How can a small protein grip a surface made largely of loops, where charged side chains, aromatic rings and exposed backbone lie side by side? Each polar group it covers gives up water and needs a suitable partner in return. Here that surface belongs to a peptidyl-prolyl cis-trans isomerase from Actinomycetes, and the binder is a 78-residue miniprotein.

Target sequence: MATSGTVTFTLAMTGGDVTITGDRAKTPCTLNSFESLAEQKYFDGTKCHRLADSGMFMVQCGDPTGTGRGGPGYQFADELTGTETYPAGTVAMANSGPDTNGSQFFIVYGDTSLAPNYTVFGTVDAASLKVIEKMASEGHDDSWGDGTGKPKNAFEIKSVSSPRP

Starting binder: MSEELREAAKAAVDEYLAAIGRRPGRLTYTFEDLPDDVVAAHVVNEDPDDPEPYTLRLDVEREPDGRIRAFIQPSAKR

Folding the sequences together gives this model.
Amino acid sequence: MATSGTVTFTLAMTGGDVTITGDRAKTPCTLNSFESLAEQKYFDGTKCHRLADSGMFMVQCGDPTGTGRGGPGYQFADELTGTETYPAGTVAMANSGPDTNGSQFFIVYGDTSLAPNYTVFGTVDAASLKVIEKMASEGHDDSWGDGTGKPKNAFEIKSVSSPRP
Amino acid sequence: MSEELREAAKAAVDEYLAAIGRRPGRLTYTFEDLPDDVVAAHVVNEDPDDPEPYTLRLDVEREPDGRIRAFIQPSAKR
Repeated sequence: MATSGTVTFTLAMTGGDVTITGDRAKTPCTLNSFESLAEQKYFDGTKCHRLADSGMFMVQCGDPTGTGRGGPGYQFADELTGTETYPAGTVAMANSGPDTNGSQFFIVYGDTSLAPNYTVFGTVDAASLKVIEKMASEGHDDSWGDGTGKPKNAFEIKSVSSPRP
Repeated sequence: MSEELREAAKAAVDEYLAAIGRRPGRLTYTFEDLPDDVVAAHVVNEDPDDPEPYTLRLDVEREPDGRIRAFIQPSAKR
């Protein structure tokens, strides 16, 4: 498992490319899992299933079932410092409590106040944020009932690639 | 079936809050039955003395092997 160096993943999405850049020294296990799932084409054809656009500004993706309950059949430990913040551009793992990381992740597109319980494994650039904002701009259907819902303009992840140097 | 999943949701929330160091507060649950033996739960902490109120959304389902599993969604702090 690589533990140093920068890794970049390009998600080819319906509305454009989203490029996630990670630092293997900070979250080696999380990046290894994401890379492995990308190589297996696990994310191909999945849609982002949960959008928050009030109080919390993020889109949640990475579940092939689209139900919020899907994952890759394994869970792994958090990689936290205890000081995490979630400004726009942050990419973090969703979870259901300590050390329950699967495949679901979220991309923050506006200032978001979350407890520091979600492993931050990457960032996206301004161009990528505009793609995410495009998905968010049409809102959601409130189907999660907590002020979040399925995006009305849900983007599909068509493929995930990792450009080599 | 549905009642078993609702009780499992309450247990899962108690375990989750303990794991993240939050006191349980005065929790109000609203449940919705979803297809395929899934129960959605909305949880609101209505304790007026809690300086960090919260809401949670979770789903609870019976897996094919009979186990009951909870899926707690990220929620805004405060």

Nothing here is measured: all structures and binding effects are a model's predictions. Each round swaps binder residues in the template, the best design so far.

## Round 1: R57F, I72S

Binder Arg57 hydrogen-bonds to the backbone of target Trp144 and rests against Trp144 and Asp146, while binder Ile72 meets target Ser96 through packing and a backbone hydrogen bond. What do R57F and I72S do together?

The predicted effect is strongly negative. No reliable binding arrangement emerges, perhaps because phenylalanine lacks arginine's hydrogen-bond donors and serine offers less packing surface.

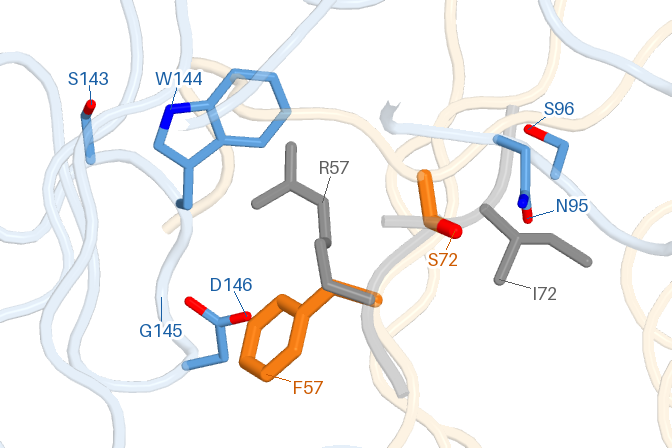
R57F and I72S on the template's pose near target Trp144 and Ser96, with old side chains gray, new ones orange and target residues blue. Here and below, any dashes link polar atoms that lie close in one sampled model; only those that persist from model to model count as bonds in the text.

## Round 2: P74M

Binder Pro74, in a loop, nestles against target Ala94 and Tyr118, its backbone hydrogen-bonded to target Arg50. How does P74M fare?

It is predicted to destabilize the complex greatly, leaving the binder's placement uncertain. Proline's compact ring may fix a local shape that flexible methionine cannot.

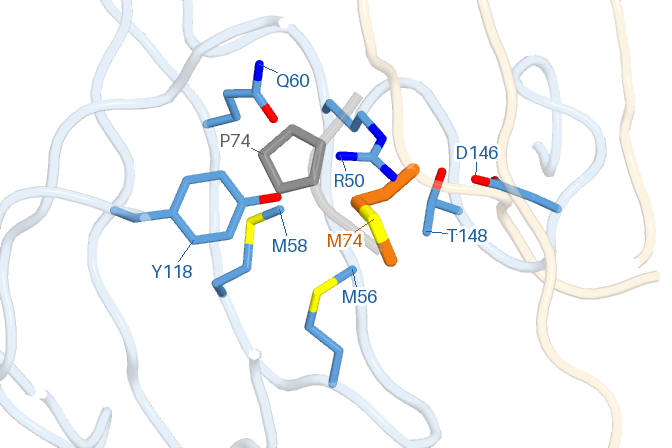
P74M overlaid on the template's pose, with target Arg50 and Tyr118.

## Round 3: R57E, A70Q, F71E

On the binder's strands, Arg57 holds target Trp144, Ala70 grazes target Ser96, and Phe71 leans on target Arg69. What follows from R57E, A70Q and F71E?

A far weaker binder is expected, with no dependable geometry. Glu57 might repel target Asp146, though no swap is isolated.

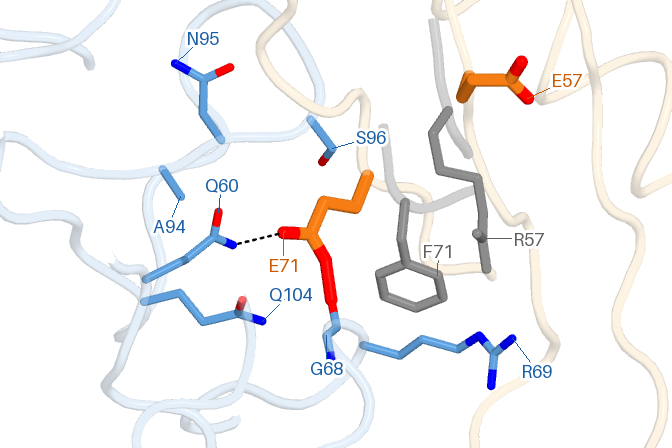
F71E and R57E, with target Arg69 and Ser96 among the residues drawn.

## Round 4: E32R

Glu32, on the binder's first strand, has no lasting target contact. Does E32R matter?

The swap is predicted to be beneficial and enters the template. Arg32 hydrogen-bonds to the backbone of target Ser143, and binder Pro74 gains contact with target Phe106. Arginine probably helps by reaching the backbone with donors that glutamate lacks.

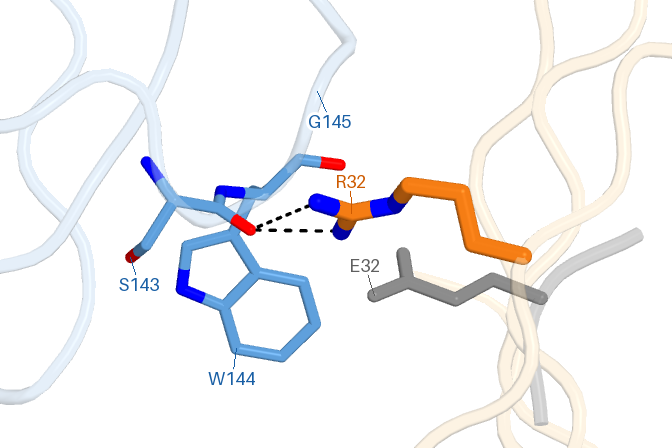
E32R beside target Ser143, Trp144 and Gly145.

## Round 5: R57S, E61S

On the binder's third strand, Arg57 engages target Trp144 and Asp146, and Glu61 forms a salt bridge with target Arg69. What happens with R57S and E61S?

The pair is predicted to be highly deleterious. Ser57 hydrogen-bonds to Asp146 but loses Trp144, and Ser61 only brushes Arg69. Serine seems too short to preserve the original links.

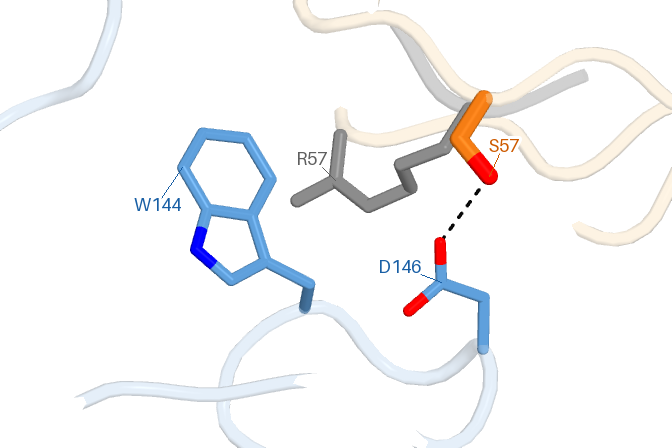
R57S with target Trp144 and Asp146.

## Round 6: I20T, I72F

Ile20 in the binder's helix touches target Pro98, and Ile72 on its fourth strand lies against target Ser96. How do I20T and I72F affect the complex?

They are predicted to stabilize it, and both are kept. Their partners stay the same, including the backbone bond to Ser96, so the contacts leave the gain unexplained.

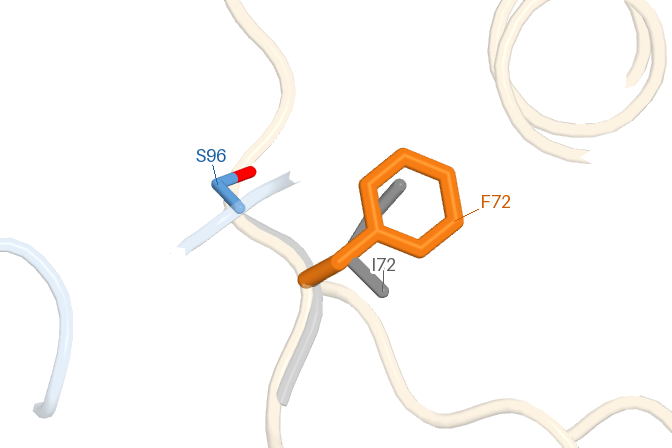
I72F next to target Ser96.

## Round 7: A11P, A40S, P53K

Binder Ala11 (helix), Ala40 (second strand) and Pro53 (loop) all lack steady target contacts. Do A11P, A40S and P53K register?

Their predicted effect is negative. Ser40 skims target Trp144, while binder Arg32 loses a hydrogen bond to that residue and binder Gln73 stops packing against it. Binder Ala70 also loses a backbone bond to target Ser96. Disturbance around Trp144 is one possible cause.

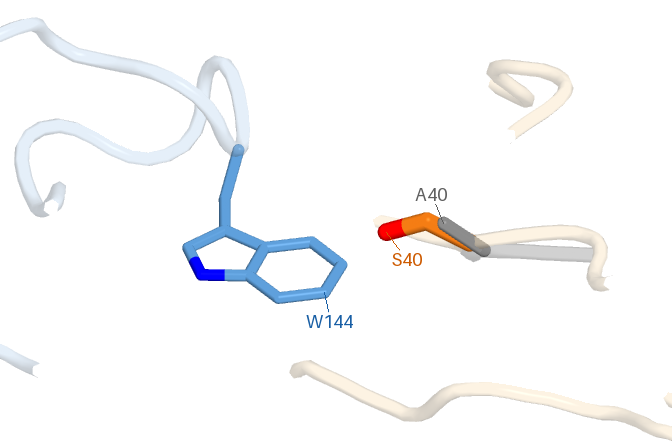
A40S near target Trp144.

## Round 8: R22W, R57N, E61D

Binder loop residue Arg22 grazes target Ala115, while binder Arg57 and Glu61 hold target Trp144 and Arg69, respectively. Where do R22W, R57N and E61D lead?

This variant is expected to be a much weaker binder. Trp22 only skims target Ala115 and Asn117, Asn57 trades Trp144 for a hydrogen bond to target Asp146, and binder Arg32 and Ala70 lose hydrogen bonds. Asp61 keeps the charge but loses the salt bridge, suggesting that reach matters.

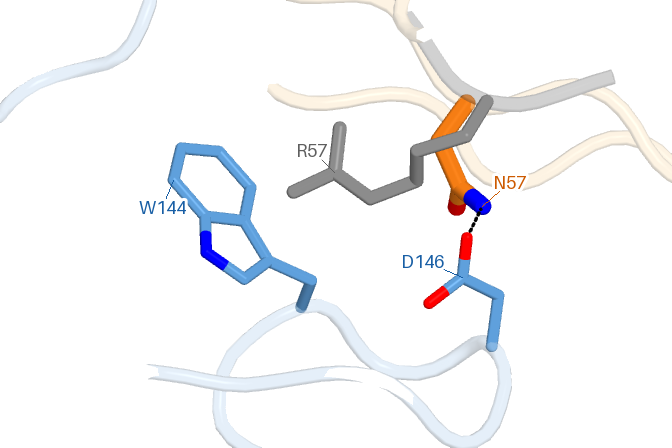
R57N alongside target Trp144 and Asp146.

## Round 9: A11P, T28R

Neither binder Ala11 nor first-strand Thr28 consistently meets the target. What comes of A11P and T28R?

The combination is predicted to be neutral, and the template stands. Neither new residue engages the target, which may explain the indifference.

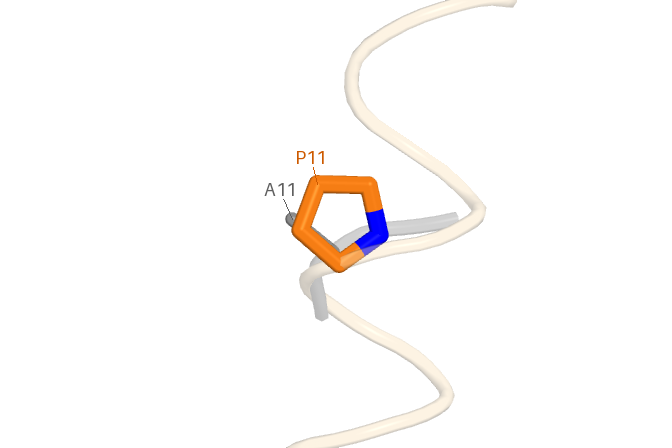
A11P, with no target residue close enough to draw.

## Round 10: A70R, F72H, K77R

Binder Ala70 and Phe72 make backbone hydrogen bonds to target Ser96. Binder loop residue Lys77 pairs backbones with target Ser113 and lies along Ser113, Leu114 and Ala115. What of A70R, F72H and K77R?

Severe destabilization is predicted. His72 retains its contacts, but Arg70 loses its bond, Arg77 keeps only the backbone pairing, and binder Tyr16 slips off Ser96. These losses may add up.

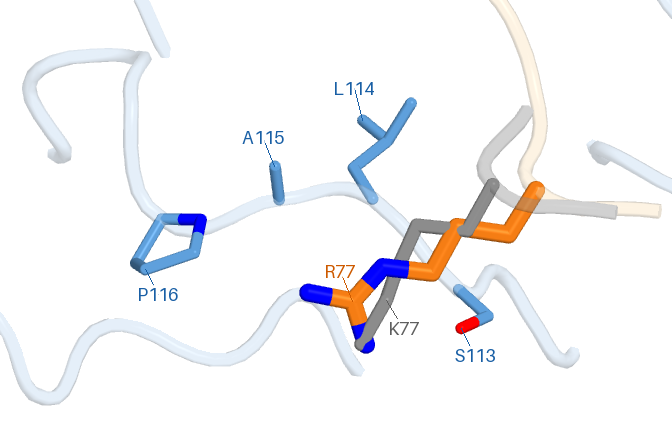
K77R with target Ser113 through Pro116.

## Round 11: A11P

Binder Ala11 has no regular target partner. What does A11P do alone?

The predicted effect is negligible, so the template is unchanged. Proline often disrupts helices, but this position appears to tolerate it and still makes no steady target contact.

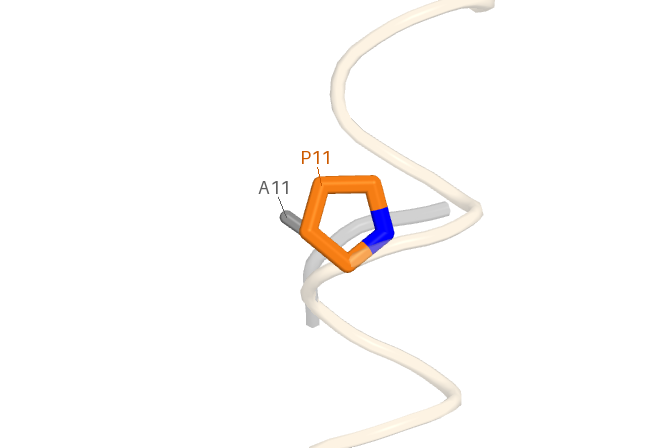
A11P, without any target residue in drawing range.

## Round 12: A11P, P53K, F71Y

Binder Phe71 rests on target Arg69, while binder Ala11 and Pro53 lack stable target partners. How do A11P, P53K and F71Y combine?

A stronger binder is expected, and all three join the template. Tyr71 still packs against Arg69, Pro11 and Lys53 stay uninvolved, and binder Ala70 loses its bond to target Ser96. Tyrosine's ring may suit the arginine's positive charge, but the contacts do not establish which swap helps.

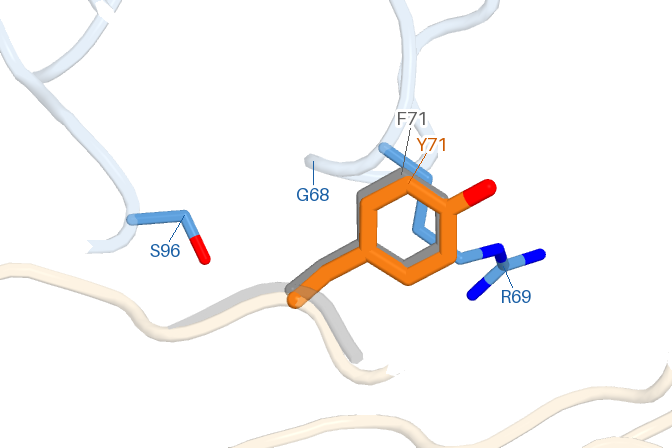
F71Y among target Gly68, Arg69 and Ser96.

## Round 13: V38E, Q73D

On the binder's strands, Val38 touches target Arg69, and Gln73 hydrogen-bonds to target Gln60 and the Gly68 backbone while contacting Trp144. What results from V38E and Q73D?

The swaps are predicted to be strongly deleterious, with no trustworthy placement. Aspartate is shorter than glutamine and lacks its amide donor, which could break that network, though Glu38 may contribute.

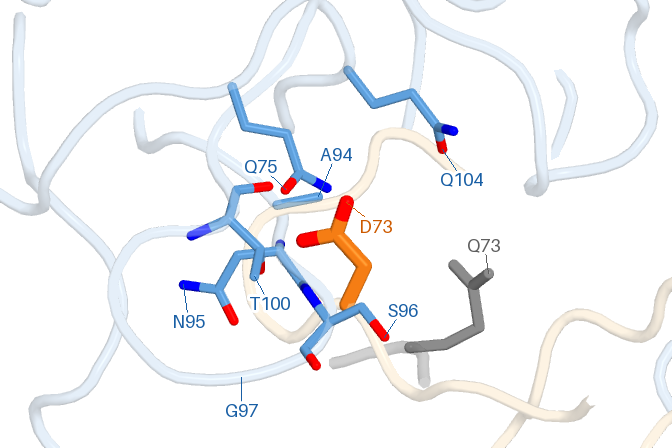
Q73D laid onto the template's pose near target Ala94, Asn95 and Gln104.

## Round 14: L34F, V38N, E61I

Target Arg69 meets binder Leu34 lightly, Val38 through packing and Glu61 through a salt bridge. How does the complex respond to L34F, V38N and E61I?

The predicted effect is sharply negative. Phe34 brushes target Ser143, Asn38 scarcely reaches Arg69, and Ile61 packs there without pairing charges. Binder Lys77 gains contacts with target Ser113, but binder Arg32 loses its bond to target Trp144. The missing salt bridge plausibly contributes.

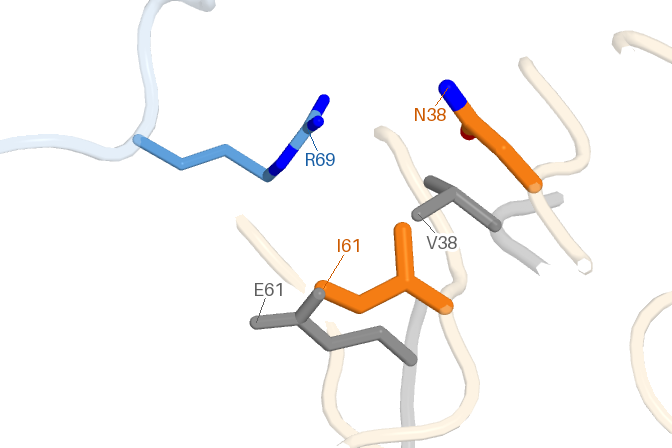
E61I and V38N around target Arg69.

## Round 15: Y16W

Tyr16 in the binder's helix lies against target Ser96 and Gly97. What does Y16W bring?

It is expected to make a far weaker binder. Trp16 hardly contacts either residue, suggesting that its larger ring fits this loop poorly.

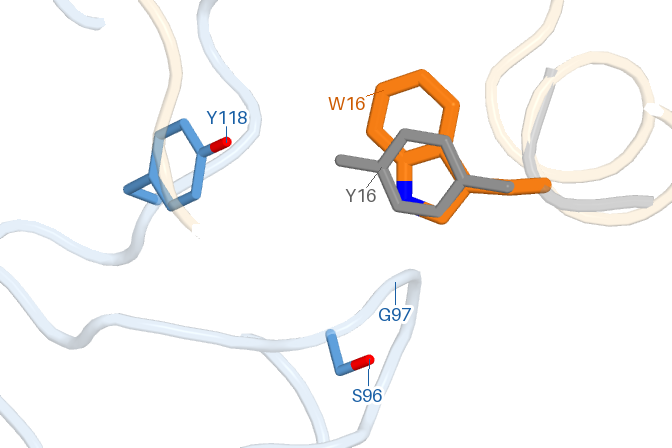
Y16W with target Ser96, Gly97 and Tyr118.

## What the predictions favor

The best design comes from round 12, carrying A11P, I20T, E32R, P53K, F71Y and I72F. Its interface is confidently modelled, and it is expected to be a much stronger binder than the start.

Final binder: MSEELREAAKPAVDEYLAATGRRPGRLTYTFRDLPDDVVAAHVVNEDPDDPEKYTLRLDVEREPDGRIRAYFQPSAKR

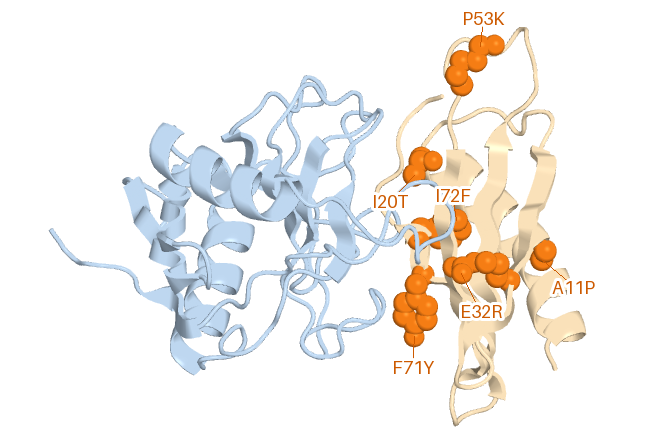
The final complex, with the target pale blue, the binder pale orange and changed side chains as orange spheres.

The predictions favor long hydrogen-bond donors, binder Arg32 and Arg57, against the backbone of target Ser143 and Trp144. Around target Arg69 they favor acidic binder Asp59 and Glu61, with packing from Val38 and aromatic Tyr71. Binder Gln73 supplies an amide for target Gln60 and Gly68, while compact Pro74 bonds through its backbone to target Arg50 and fits against Ala94, Phe106 and Tyr118. Binder Tyr16, Ala19, Thr20 and Phe72 cover the target's Ser96 to Pro98 loop.

Single swaps argue against methionine at binder position 74 and tryptophan at 16. Combined swaps suggest, less directly, avoiding replacement of binder Arg57 or Gln73, and any shortening or neutralizing of Glu61.